# Changes to a minibinder for a 2Fe-2S ferredoxin-type protein

The target was a 2Fe-2S ferredoxin-type domain-containing protein from Bdellovibrionota.

Target sequence: MPSVSISLNPDKPEEIQELEVELNQTIFDECEQKGIKLPHGCLAGSCGSCRIEVIEGSELLKPPSLIEQNTIDALKEEMIERYGEEFITGKEIRLSCRTRLINDGNVSFRPIK

Starting binder sequence: PSPKEREEFEDFIDHSRKEIAYAREQGRSLEKTAREIIELWKKLLGEDKMEERRKVLEEIVKQ

In silico complex, binder last:
């Protein structure tokens, strides 16, 4: 069963919400349909408001398209400038509004403000 | 067209539909938004791929 594990509260990382998801749907759409609110804005993949850190399971995700990768790169530049390079070191950044689970398994992630 | 080219075109359509829908919701100029979309994708793919994309984007704006 494809599923996601979501850490919504950074102060309580042990509080995990689990959700079965359909393959080939965006993580954002599956969460919204099933009552889980994620940060968002344009939902097109340009504004970066739907950004998440993938904690585990990135190999189960469709690789970023050109437009998603372009936005990811811009977000990383902004975060480095604001918070320093160490803030993004070791993090896998994706956009929940463009990220699809394409293989059976569990992906864990958390939103990034 | 190759599988990669088909995926790129589908990605353009999906991005464009969502950006235009958002611009419409926010009361922003759809023509300005369309020009911004084309400038972005021109940087990603090159001008030679924009003729067909402009045509499709015009149809999206009409919806």
């Amino acid at each position: 069963m494809p599923s996601v594990s979501i850490s919504l509260n950074p102060d309580k990382p042990e509080e995990i919400q689990e959700l079965e998801v359909e393959l080939n749907q965006t993580i954002f759409d599956e969460c919204e349909q099933k009552g889980i609110k994620l940060p968002h804005g344009c939902l097109a993949g340009s504004c970066g408001s739907c950004r998440i850190e993938v904690i585990e399971g990135s190999e189960l995700l469709k690789p970023p398209s050109l437009i998603e990768q372009n936005t990811i790169d811009a977000l990383k530049e902004e975060m480095i400038e604001r918070y320093g390079e160490e803030f993004i070191t070791g993090k896998e950044i994706r956009l929940s509004c463009r990220t699809r689970l394409i293989n059976d398994g569990n992906v864990s992630f958390r939103p990034i403000k | 067209p190759s599988p990669k080219e088909r995926e790129e075109f589908e990605d353009f359509i999906d991005h464009s539909r969502k950006e235009i829908a958002y611009a419409r919701e926010q009361g922003r100029s759809l023509e300005k938004t369309a020009r911004e979309i084309i400038e972005l994708w021109k940087k990603l793919l090159g001008e030679d791929k924009m003729e067909e994309r402009r045509k499709v984007l015009e149809e999206i704006v009409k919806q």

Every structure described here, and every gain, loss or lack of effect, was computed rather than measured.

## Round 1: tyrosine 22 to tryptophan

Changing the binder's tyrosine 22 to tryptophan left the ranking essentially level with the starting design, which remained the reference. Tyr22, in helix 1, lay against the target's loop residues Gly41 and Cys42, and Trp22 covered the same pair. Elsewhere, the binder's Lys18 was no longer near the target's Arg100. The larger ring found no new partner, suggesting that tyrosine already covered the useful surface.

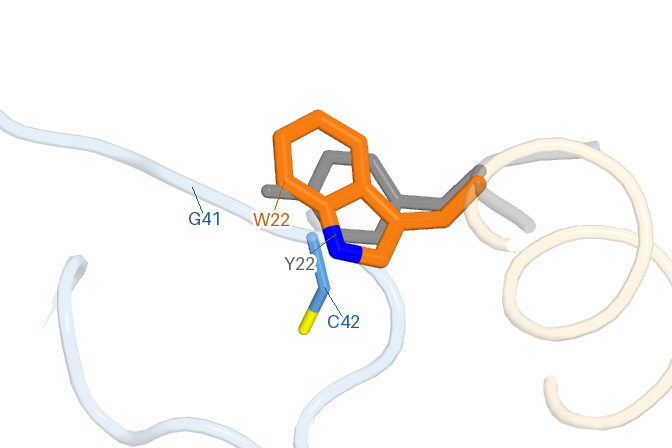
Tyrosine 22 (gray) to tryptophan (orange), with the target's Gly41 and Cys42 in blue. In every panel, a dashed line is a polar contact in that particular model; some don't hold up in repeat predictions, and the text doesn't count them.

## Round 2: leucine 40 to isoleucine

With leucine 40 changed to isoleucine, the design ranked neither better nor worse. Leu40, in helix 2, rested against Ile67 on a target helix, whereas Ile40, which branches closer to the backbone, only grazed it. Loosening this hydrophobic contact apparently cost little. The reference kept leucine.

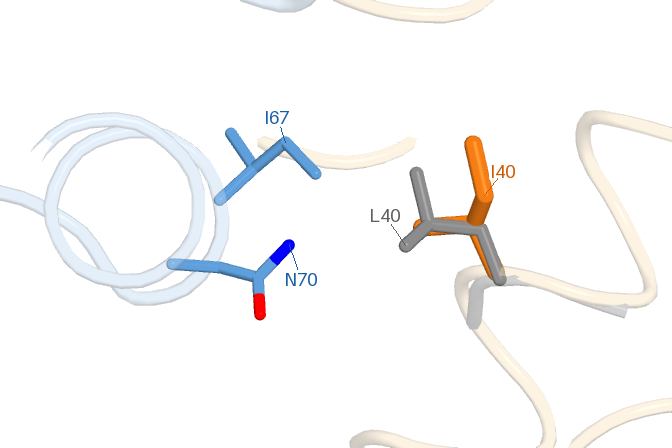
Leucine 40 to isoleucine, near the target's Ile67 and Asn70.

## Round 3: aspartate 14 to serine

Aspartate 14 to serine made no real difference to the ranking. Asp14, in helix 1, formed a salt bridge with the target's Arg98, and Ser14 offered a hydrogen bond in its place. The binder's Lys18 also ceased to lie near the target's Arg98 and Arg100, so reduced repulsion may have offset the lost charge pair. The change was not kept.

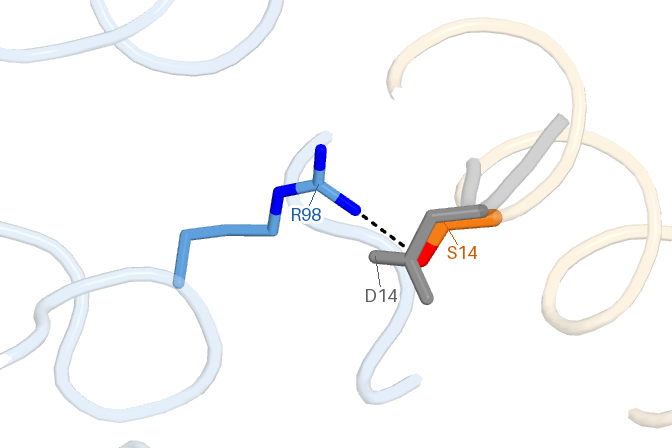
Aspartate 14 to serine, beside the target's Arg98.

## Round 4: histidine 15 to phenylalanine

The change from histidine 15 to phenylalanine ranked better and became the reference. His15, in helix 1, touched the target's Ala44 and Ile67 and made a hydrogen bond to Ser46. Phe15 gave up that bond but fitted against all three residues, while the binder's Lys18 lost its proximity to the target's Arg100. Alanine and isoleucine present nonpolar surfaces, and a hydrophobic ring probably suited them more than a polar imidazole, which is costly to withdraw from water.

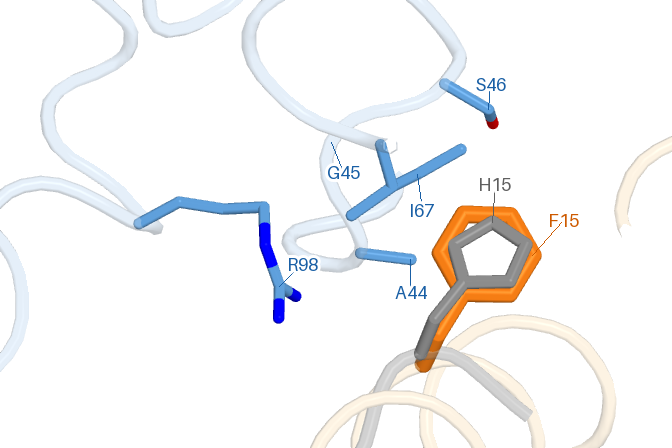
Histidine 15 to phenylalanine, among the target's Ala44, Gly45, Ser46, Ile67 and Arg98.

## Round 5: aspartate 11 to serine

Changing aspartate 11 to serine produced a design that ranked far worse. Asp11, in helix 1, had linked two target loop residues, through a hydrogen bond to Ser65 and a salt bridge to Arg98. With Ser11, the binder could not be placed reliably on the target, so there were no new contacts to interpret. A short, neutral hydroxyl presumably could not replace a carboxylate serving both partners, although the same change had been tolerated at position 14. Asp11 stayed.

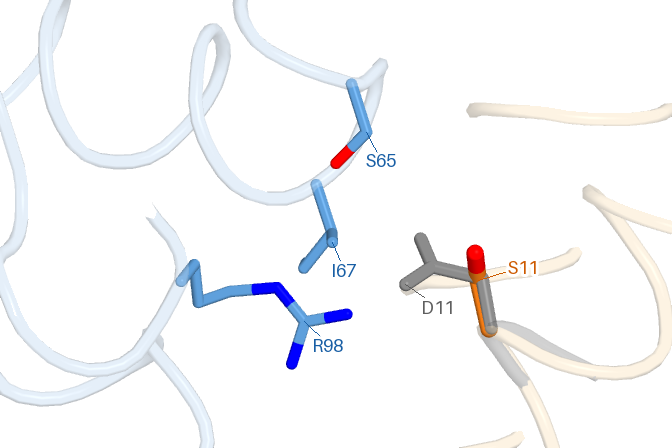
Aspartate 11 to serine, overlaid on the reference's pose, with the target's Ser65, Ile67 and Arg98.

## Round 6: lysine 18 to arginine

Lysine 18 to arginine ranked worse than the reference. Lys18, in helix 1, lay against the target's Leu43 and Ala44, close to the positive charge of Arg98. Arg18 kept both nonpolar contacts and gained a salt bridge to the target's Asp29, but now sat near Arg100. The contacts did not clearly explain the decline, though the broad guanidinium group may have been harder to accommodate beside a positive patch. The change was dropped.

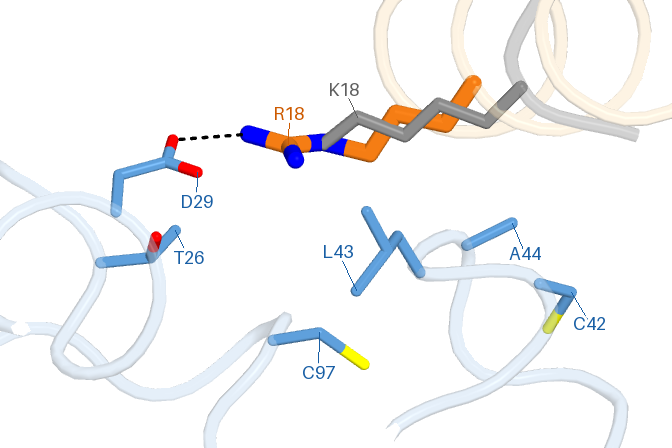
Lysine 18 to arginine, with target residues including Asp29, Leu43 and Ala44.

## Round 7: aspartate 11 to tryptophan

When aspartate 11 was changed to tryptophan, the design ranked far worse. Asp11 had engaged the target's Ser65 and Arg98, whereas the Trp11 variant yielded no trustworthy binding arrangement. Bulk may have contributed, but the small serine had also fared very poorly. Loss of the carboxylate was the simplest explanation for both, and the reference retained it.

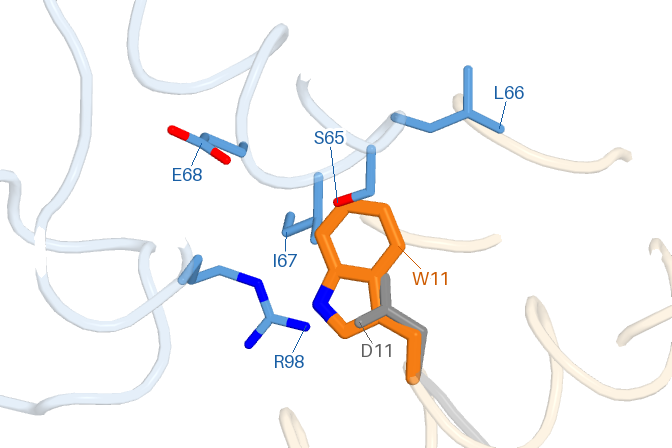
Aspartate 11 to tryptophan, overlaid on the reference's pose, with the target's Ser65, Leu66, Ile67, Glu68 and Arg98.

## Round 8: tryptophan 41 to tyrosine

Tryptophan 41 to tyrosine ranked better and was carried forward. Both rings reached from helix 2 to the target's Ile67, so the visible differences lay in helix 1. There the binder's Glu7 gained contact with the target's Lys62, Glu8 with Leu66, and Asp11 nestled against Ser65. The smaller ring may have let the binder settle more closely against this stretch of the target while still covering Ile67.

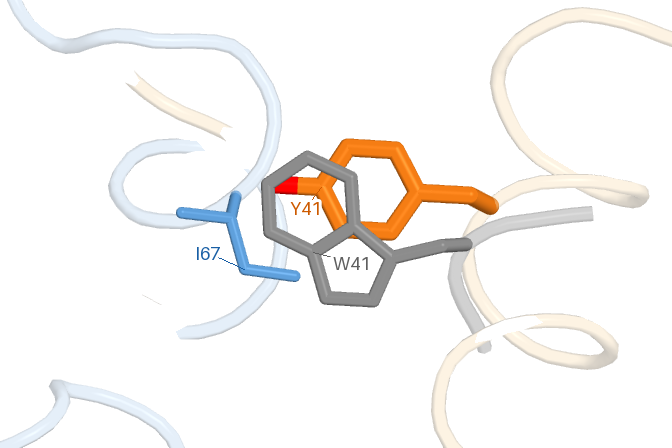
Tryptophan 41 to tyrosine, beside the target's Ile67.

## Round 9: tyrosine 22 to phenylalanine

The ranking held steady when tyrosine 22 was changed to phenylalanine. In the current reference, Tyr22 touched only the target's Cys42. Phe22 reached Gly41 as well, and the binder's Asp11 gained a backbone hydrogen bond with the target's Arg98, without a net benefit. As with tryptophan, another aromatic ring sufficed, implying that the hydroxyl mattered little. The reference kept tyrosine.

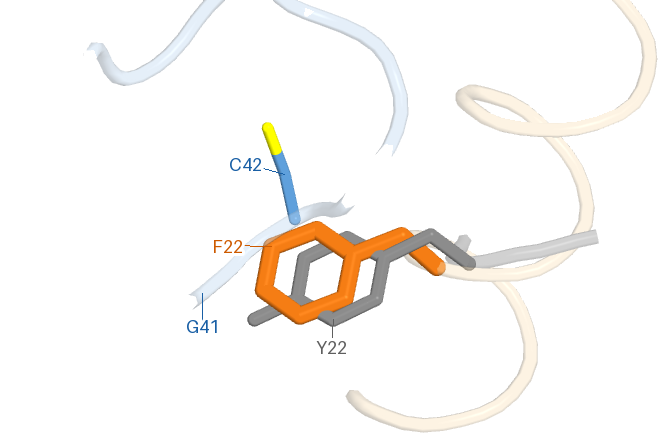
Tyrosine 22 to phenylalanine, against the target's Gly41 and Cys42.

## Round 10: glutamate 19 to leucine

Changing glutamate 19 to leucine gave a design that ranked better, and it took over as the reference. Glu19, in helix 1, touched the target's Ala44 and made a hydrogen bond to Ser46. Leu19 kept only the Ala44 contact. One helical turn from the binder's Phe15, it probably extended the hydrophobic surface over this loop and avoided partly burying a charge. For the second time, giving up a hydrogen bond to Ser46 had accompanied an improvement.

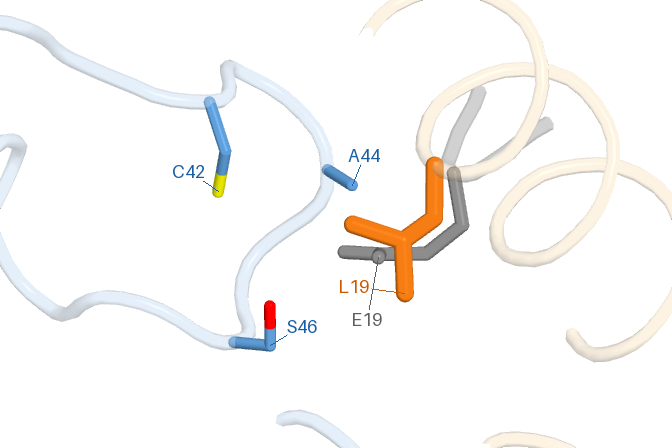
Glutamate 19 to leucine, near the target's Cys42, Ala44 and Ser46.

## Round 11: glutamate 7 to serine

Glutamate 7 to serine had no appreciable effect on the ranking. Glu7, early in helix 1, leaned against the target's Lys62, which the shorter Ser7 hardly reached. Meanwhile the binder's Glu8 picked up a contact with the target's Ser65. The Lys62 contact therefore seemed dispensable or easily compensated. Glu7 was retained.

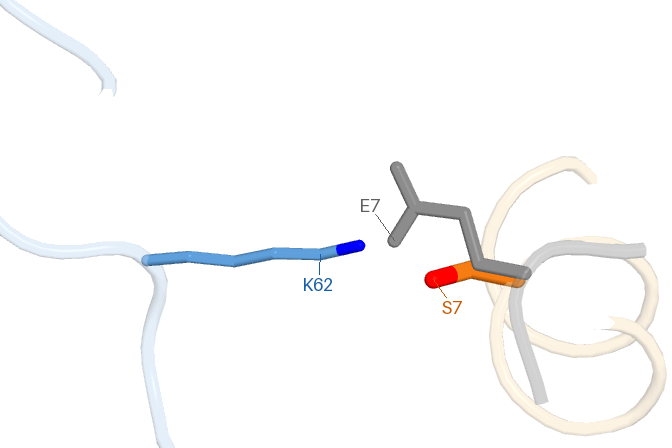
Glutamate 7 to serine, beside the target's Lys62.

## Round 12: arginine 35 to lysine

Arginine 35 to lysine ranked on a par with the reference and was not adopted. Neither side chain at this helix 2 position made lasting contact with the target. The change also preserved the positive charge, so it probably altered little that the target could sense.

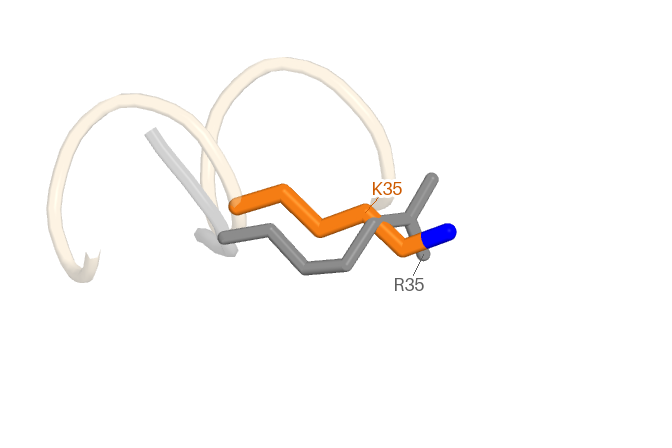
Arginine 35 to lysine, with no target residue close enough to show.

## Round 13: lysine 32 to glutamate

Changing lysine 32 to glutamate left the ranking where it was. This helix 2 position did not consistently engage the target with either residue, which probably explained why even a reversal of charge was tolerated. The reference kept Lys32.

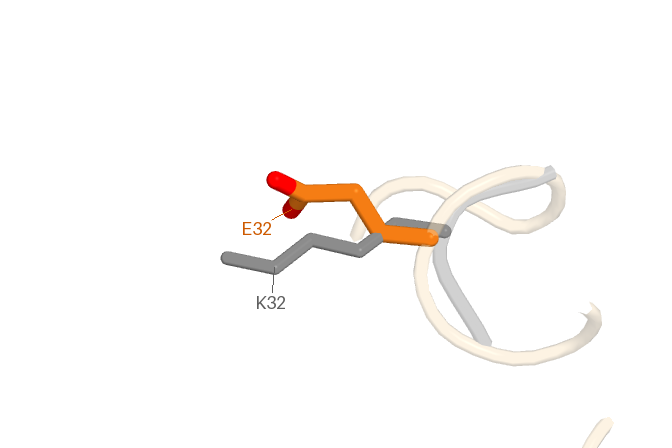
Lysine 32 to glutamate, with no target residue within drawing range.

## Round 14: glutamate 58 to arginine

With glutamate 58 changed to arginine, the design ranked much as before. The position lay in helix 3, and neither residue had a stable partner on the target. Both are long, water-friendly side chains that suit a helix, and the sign of the charge seemed unimportant. The change was set aside.

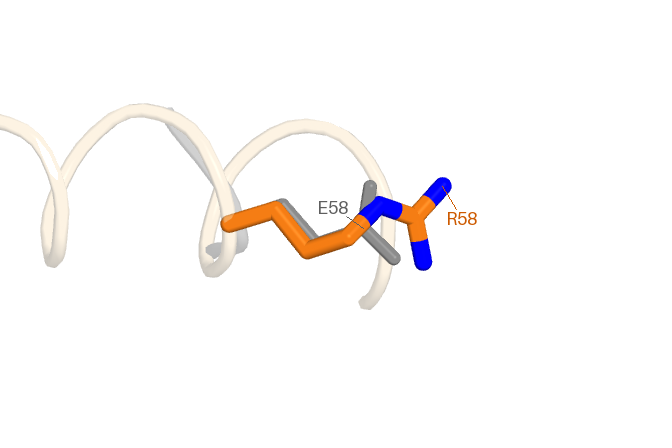
Glutamate 58 to arginine, with no target residue nearby to display.

## Round 15: valine 61 to isoleucine

Valine 61 to isoleucine brought no distinct shift in the ranking. Near the end of helix 3, neither residue maintained contact with the target, so the extra carbon evidently added nothing to the interface. Val61 remained.

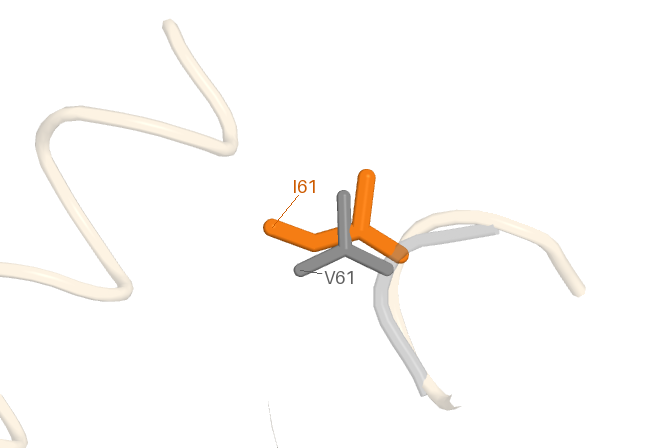
Valine 61 to isoleucine, too far from the target for any of its residues to appear.

## Round 16: tyrosine 22 to valine

The design with tyrosine 22 changed to valine ranked worse. Tyr22 lay against the target's Cys42, but Val22 only brushed it, and a new contact between the binder's Glu8 and the target's Ser65 did not make up the difference. Since tryptophan and phenylalanine had been tolerated, the position seemed to need the reach and breadth of a ring. Valine's lower preference for helices may also have contributed. The reference was unchanged.

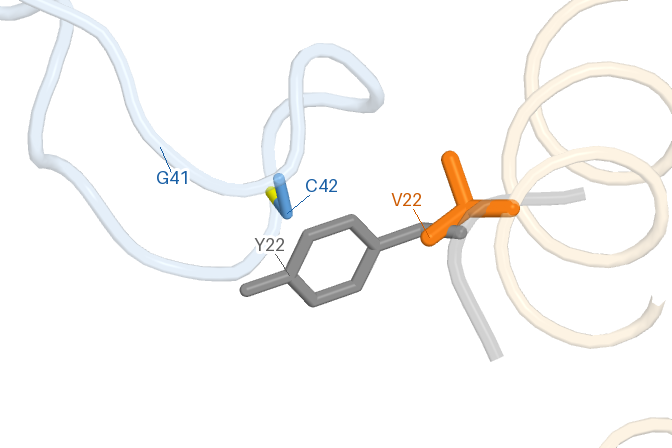
Tyrosine 22 to valine, near the target's Gly41 and Cys42.

## The resulting design

The best design was the reference from round 10, combining histidine 15 to phenylalanine, tryptophan 41 to tyrosine and glutamate 19 to leucine. It ranked far better than the starting design, and its interface was predicted with confidence.

Final binder sequence: PSPKEREEFEDFIDFSRKLIAYAREQGRSLEKTAREIIELYKKLLGEDKMEERRKVLEEIVKQ

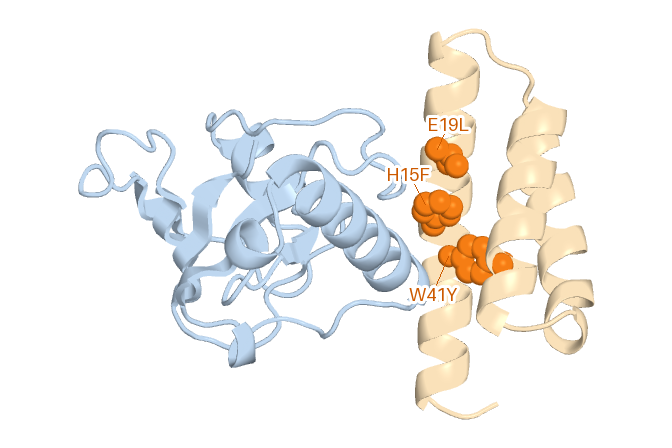
The final complex, with the target in pale blue, the binder in pale orange and the changed side chains at positions 15, 19 and 41 as orange spheres.

## What the predictions favored for this target

The predictions favored a charged anchor beside a hydrophobic patch. The anchor was the binder's Asp11, whose carboxylate joined the target's Ser65 and Arg98. The binder's Asp14 also paired with Arg98, but could give way to serine.

Facing the target's Ala44, nonpolar side chains were preferred to those that formed hydrogen bonds with Ser46. Phenylalanine suited binder position 15, where it also reached the target's Ile67 and Arg98, and leucine suited position 19. Position 22 favored an aromatic ring over the target's Cys42, with all three rings tried performing alike.

In helix 2, tyrosine was preferred to tryptophan at position 41, and leucine or isoleucine served at position 40, both positions facing the target's Ile67. The binder's Leu44 and Leu45 completed the cover of the target's Leu66, Ile67 and Asn70, although neither was varied.

The changes to avoid were removing the carboxylate at binder position 11, shrinking position 22 to valine, and placing arginine at position 18, near the target's own arginines. Those tried at position 7, on the rim, and at positions 32, 35, 58 and 61, outside the interface, offered no predicted advantage.